User: The target is a transposase from Alphaproteobacteria, and the binder is an antibody Fv with numbering that runs straight along each chain.
Target sequence: MLRRLLAQRLAQIERQVARVEATMHALVASDAEPVARLDILVSIPGISIASATALLADMPELGAITGKEAAALAGLAPMSRQSGQWQGQERIQGGRRAVRQALFMPTLCAIQHKSAARAKFEDLVQAGKPRKVAVTAVMRKLIVLANALLRDRLKWAPEPA
Starting binder, the first reference: VH: EVQLLESGGGLVQPGGSLRLSCAASGFTISGYSMSWVRQAPGKGLELVSDIKIKLRNYATYYSDSVKDRFTISRDDSKNTLYLQMNSLRAEDTAVYYCTVPLFYNGDYWGQGTLVTVSS VL: DIQLTQSPSSLSASVGDRVTITCRASQSLIYAFLNNLHWYQQKPGKAPKLLIYRASTLQSGVPSRFSGSGSGTDFTLTISSLQPEDFATYYCQHRGDYGATFGGGTKVEIK
Structures and binding changes alike come from a prediction model's confidence in the interface, not from the lab. In the first trial, VL Tyr53 becomes serine, Y53S. How does this variant bind the target compared with the reference?

Expert: It is predicted to bind far more weakly, so the reference stays. Tyr53 is a framework residue beside CDR-L2, and its ring packs against target Leu154. With Ser53 the model no longer places the residue reliably. A likely reason is that serine is too small and polar to replace that greasy contact.

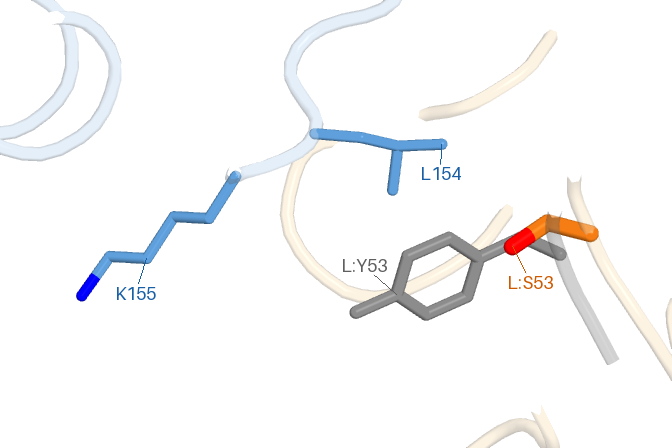
VL Y53S beside target Leu154 and Lys155, with the old side chain in gray, the new one in orange and the target in blue. In every panel, a dashed line is a polar contact in that particular model; the discussion ignores those that don't recur across predictions.

User: The next trial pairs VH Y32E in CDR-H1 with VL A32R in CDR-L1. Does the pair leave the binder better or worse than the reference?

Expert: Far worse, by prediction, and the reference is kept. VH Tyr32 packs on target Glu33 and Arg153, while VL Ala32 sits against Val144 and Leu145. Neither new residue gets a dependable placement. Glu32 may be repelled by Glu33, and Arg32 brings charge to a greasy patch, but the trial can't say which substitution does the harm.

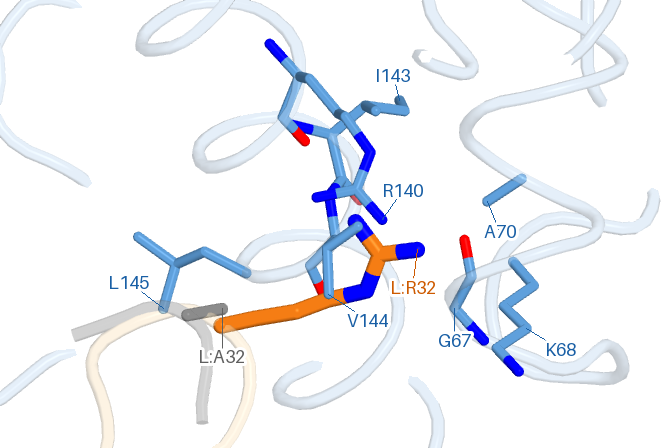
VL A32R near target Gly67, Lys68, Ala70, Arg140, Ile143, Val144 and Leu145.

User: Now VH R56Y, in CDR-H2. Is it expected to increase affinity for the target?

Expert: No; a decrease is expected, and the reference stands. Arg56 forms a salt bridge with target Glu69, hydrogen-bonds to the backbone of Ala64, and packs on Ala64 and Ile65. The model finds no reliable arrangement for Tyr56. Tyrosine carries no positive charge to pair with Glu69, which probably accounts for much of the loss.

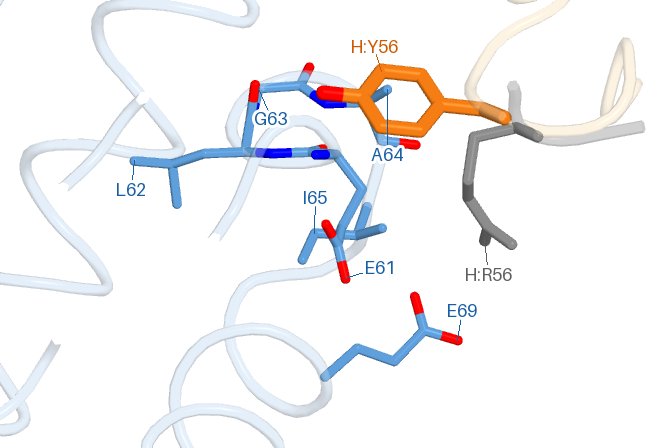
VH R56Y near target Glu61, Leu62, Gly63, Ala64, Ile65 and Glu69.

User: Next come VH L55I in CDR-H2 and VL Y31E in CDR-L1, together. Better, worse or tie?

Expert: Better, and by a large predicted margin; this variant becomes the reference. VH Ile55 packs on target Glu61 just as Leu55 did. VL Tyr31 had a hydrogen bond to the backbone of Gly67 and packed on Val144 and Ala148. Glu31 keeps only the Val144 contact but gains a salt bridge with Arg151. That pairing of opposite charges may drive the gain, though this trial alone doesn't separate the two substitutions.

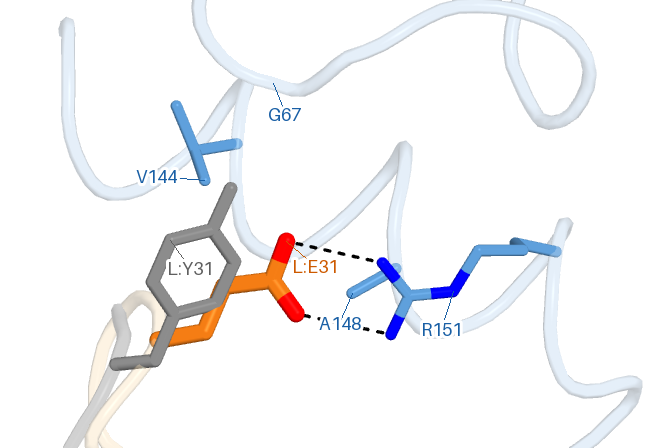
VL Y31E near target Gly67, Val144, Ala148 and Arg151.

User: From that new reference, take VH Y32W with VL R54H, the latter in CDR-L2. How does the variant bind in comparison?

Expert: About as well as the reference, by prediction, so it isn't carried forward. VH Trp32 packs on target Arg153, as Tyr32 does. VL Arg54 has a salt bridge with Asp152 but also lies near the like charge of Arg151; His54 keeps only the packing on Leu154. Losing an attraction and a repulsion together could roughly balance out, but the paired test can't confirm that.

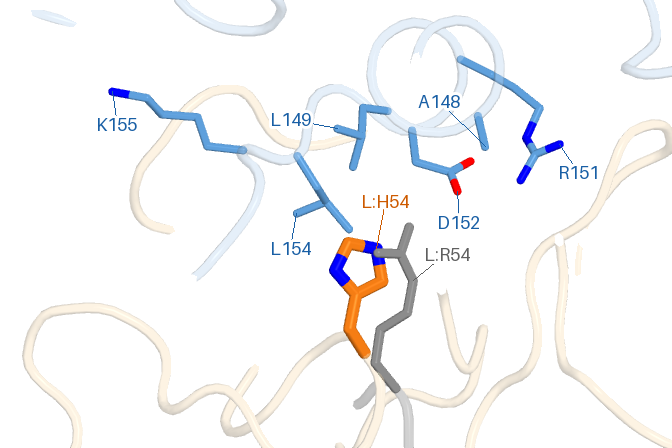
VL R54H near target Ala148, Leu149, Arg151, Asp152, Leu154 and Lys155.

User: VL F33R, in CDR-L1: does it leave the binder better or worse?

Expert: Far worse, the model predicts, and the reference is unchanged. Phe33 packs on target Ala116, Ala117 and Lys141. Arg33 has no trustworthy placement there. Arginine gives up the greasy ring and puts a second positive charge near Lys141, a plausible cause of the loss.

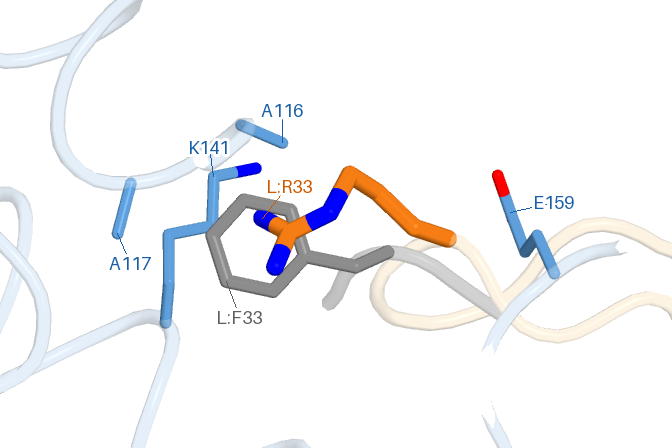
VL F33R near target Ala116, Ala117, Lys141 and Glu159.

User: VH I55L puts leucine back at that CDR-H2 position. Is an increase in affinity expected?

Expert: No; no real change is expected, and the reference keeps Ile55. Either residue packs on target Glu61, and the two are similar in size and greasiness. This also suggests that the earlier gain of the L55I and Y31E pair came mostly from VL Glu31.

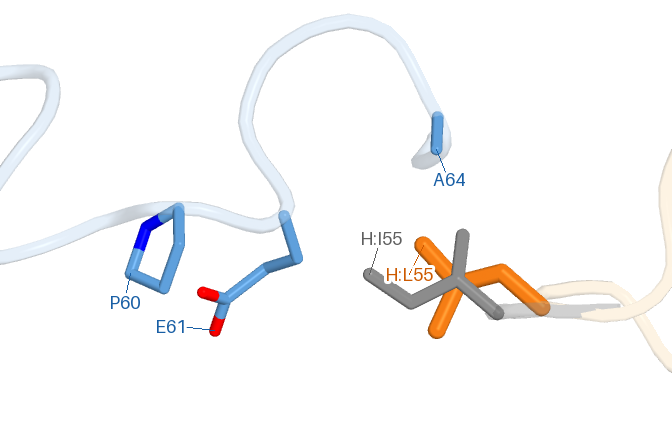
VH I55L near target Pro60, Glu61 and Ala64.

User: VH F103Y, in CDR-H3. Better, worse or tie?

Expert: A predicted tie, so Phe103 stays in the reference. Phe103 makes only marginal contact with target Asp152, whereas Tyr103 packs on Arg153. The added contact brings no clear predicted benefit, and the contacts don't explain why.

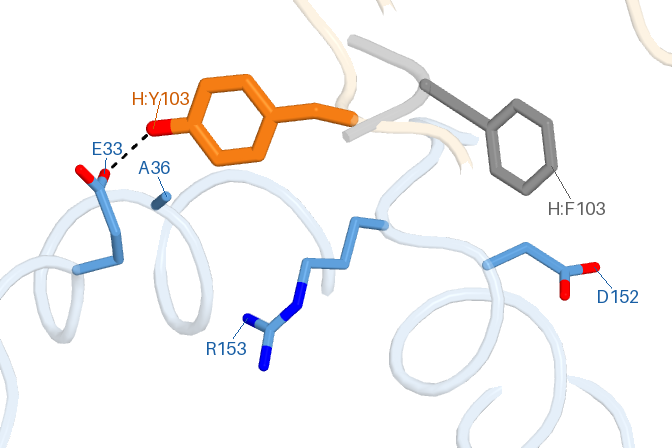
VH F103Y near target Glu33, Ala36, Asp152 and Arg153.

User: At the same position, VH F103G removes the side chain altogether. How does that variant bind compared with the reference?

Expert: It is predicted to bind more tightly, and it becomes the new reference. Gly103 forms a backbone-to-backbone hydrogen bond with target Asp152. Nearby, the backbones of VH Pro101, Leu102 and Tyr104 gain hydrogen bonds to Arg153. Perhaps glycine, having no bulky side chain, lets the loop come close enough for its backbone to do the work.

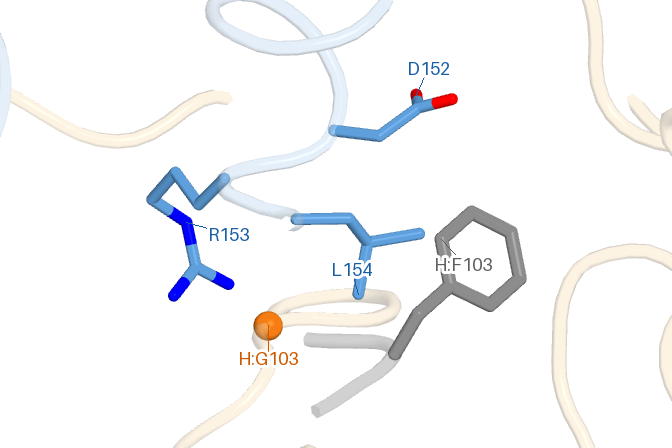
VH F103G near target Asp152, Arg153 and Leu154.

User: VL T57V, in CDR-L2, is tried on that reference. Does it come out better or worse?

Expert: Neither; predicted binding looks about equal, and Thr57 stays. Thr57 only grazes target Ala157, while Val57 packs on it. The two side chains are close in size, and one small extra greasy contact seems to matter little here.

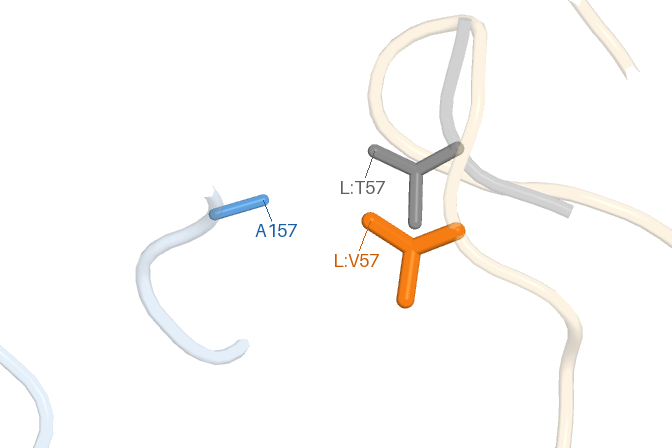
VL T57V beside target Ala157.

User: The next trial joins VH G103Y with VL N36S, in CDR-L1. Is affinity expected to rise?

Expert: No; a decrease is expected, so the reference holds. VH Tyr103 packs on target Ala36 and Asp39 and hydrogen-bonds to Asp39. However, the backbone bond from Gly103 to Asp152 is gone, as are those from Pro101 and Leu102 to Arg153. VL residue 36 makes only slight contact either way. Bulk at VH 103 may cost the loop its backbone bonds, but the trial doesn't isolate that substitution.

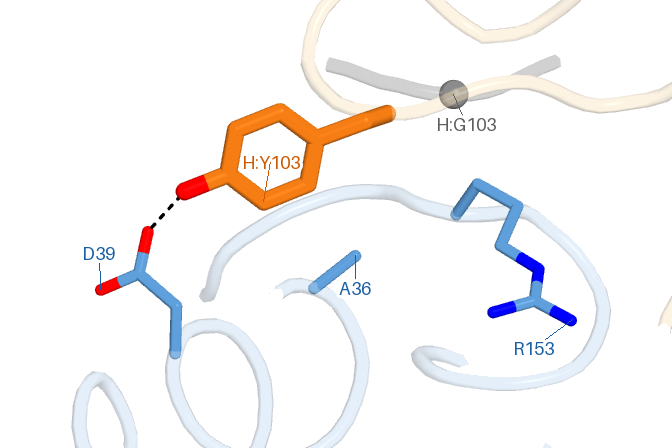
VH G103Y near target Ala36, Asp39 and Arg153.

User: VL R54N and D97L come next, in CDR-L2 and CDR-L3. Better, worse or tie?

Expert: Worse, by prediction, and neither is kept. Arg54 has a salt bridge with target Asp152, a hydrogen bond to the backbone of Ala148 and packing on Leu154; Asn54 makes only faint contacts. Asp97 has a salt bridge with Arg151 and a hydrogen bond to the backbone of Gly67, and Leu97 retains just the packing on Thr66. Uncharged side chains can't replace either salt bridge, though the share of each substitution is unknown.

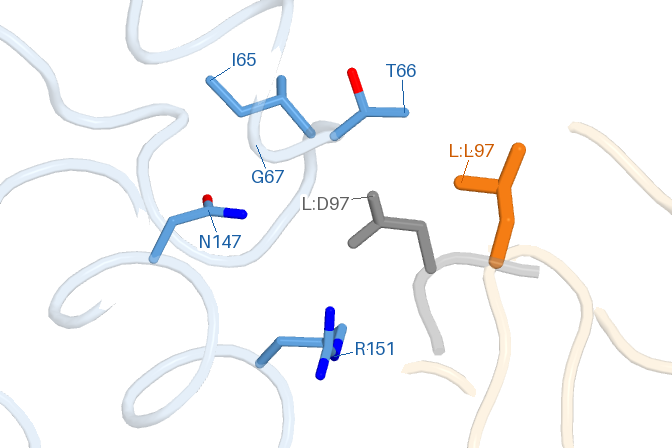
VL D97L near target Ile65, Thr66, Gly67, Asn147 and Arg151.

User: Now two neighbours in CDR-H3, VH L102Q and G103E. How does this variant compare with the reference?

Expert: It is predicted to bind more weakly, and the reference remains. Leu102 packs on target Asp152 and Leu154, and its backbone hydrogen-bonds to Arg153; Gln102 scarcely makes contact. Glu103 packs on Ala36 but loses Gly103's backbone bond to Asp152. Polar glutamine is likely a poorer partner for Leu154, but the two effects can't be told apart.

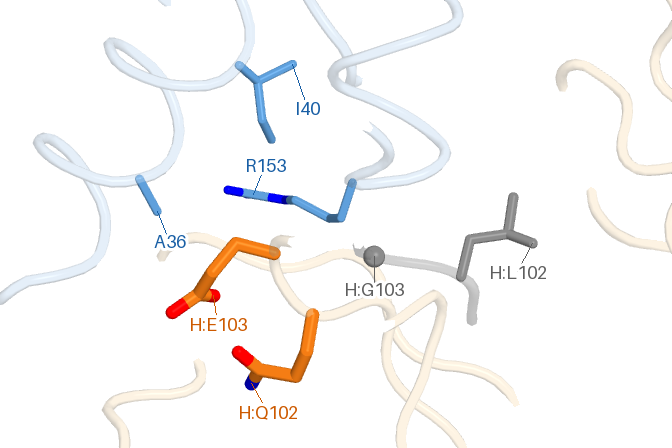
VH L102Q and G103E near target Ala36, Ile40 and Arg153.

User: VH R56W is paired with VL D97Y. Does the binder end up better or worse?

Expert: Worse, in the model's estimate, and the reference is retained. VH Trp56 packs on target Gly63 and Ala64 but loses Arg56's salt bridge with Glu69. VL Tyr97 packs on Ala64, Ile65 and Thr66 and hydrogen-bonds to the backbone of Ala64, yet gives up Asp97's salt bridge with Arg151. Aromatic packing apparently doesn't make up for two lost charge pairs, whose separate costs stay unknown.

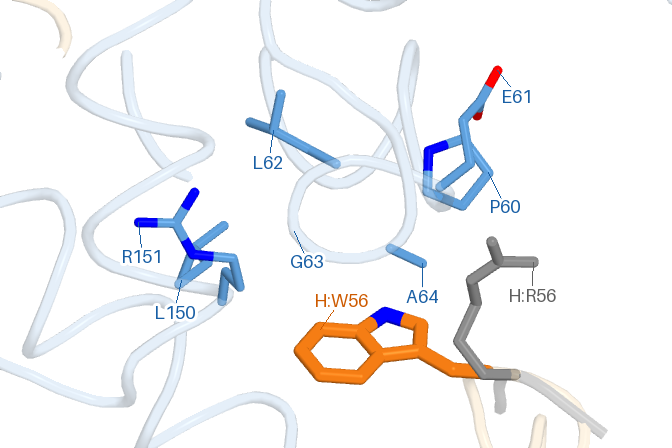
VH R56W near target Pro60, Glu61, Leu62, Gly63, Ala64, Leu150 and Arg151.

User: VL R54Y, alone in CDR-L2. Is an increase in affinity expected?

Expert: Yes, an increase is expected, and Tyr54 enters the reference. Arg54's salt bridge with target Asp152 and its bond to the backbone of Ala148 disappear, along with its closeness to the like-charged Arg151. Tyr54 instead hydrogen-bonds to Asp152 and packs on Leu149, Asp152 and Leu154. Tyrosine probably suits this spot because it offers both a greasy ring and a polar hydroxyl.

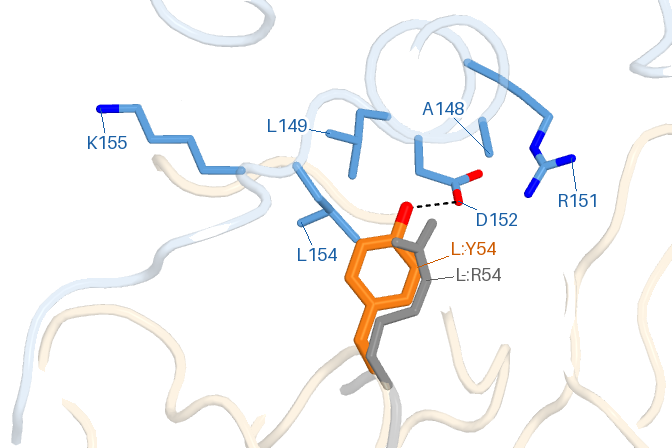
VL R54Y near target Ala148, Leu149, Arg151, Asp152, Leu154 and Lys155.

User: Which design is best overall?

Expert: The one just reached, predicted to bind far better than the starting binder. It carries VH L55I and F103G with VL Y31E and R54Y.
Final design: VH: EVQLLESGGGLVQPGGSLRLSCAASGFTISGYSMSWVRQAPGKGLELVSDIKIKIRNYATYYSDSVKDRFTISRDDSKNTLYLQMNSLRAEDTAVYYCTVPLGYNGDYWGQGTLVTVSS VL: DIQLTQSPSSLSASVGDRVTITCRASQSLIEAFLNNLHWYQQKPGKAPKLLIYYASTLQSGVPSRFSGSGSGTDFTLTISSLQPEDFATYYCQHRGDYGATFGGGTKVEIK

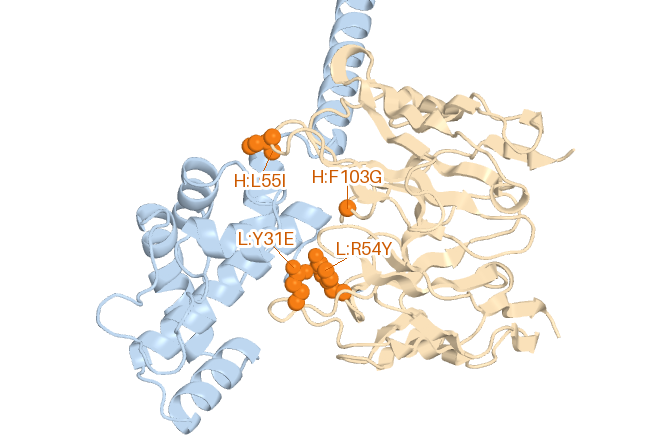
The whole final complex, with the target in pale blue, the binder in pale orange and the changed side chains as orange spheres.

User: What, then, does this target want from a binder?

Expert: The predictions favor matching its charges and covering its greasy patches. For charge, keep VH Arg56 facing target Glu69: tyrosine alone does worse, and tryptophan does worse in a pair. Put acids at VL 31 and 97, near Arg151. The evidence for Glu31 is strong but indirect, and both replacements of Asp97 were tested alongside other substitutions.

For greasy contact, keep VL Tyr53 on Leu154 and VL Phe33 by Ala116 and Ala117; serine and arginine, respectively, fare far worse. VL 54 favors tyrosine, which can pack and hydrogen-bond at once. VL Ala32 and VH Leu102 also look worth keeping, though their replacements were tried only in pairs.

In CDR-H3, VH 103 favors glycine, which leaves the backbone to bond with Asp152. Phenylalanine is predicted to be weaker, and tyrosine and glutamate also lose ground, each in a pair. Some positions are forgiving: leucine and isoleucine are nearly equal at VH 55, as are threonine and valine at VL 57. Above all, avoid arginine in the greasy VL CDR-L1 patch, and don't trade a salt bridge for packing alone.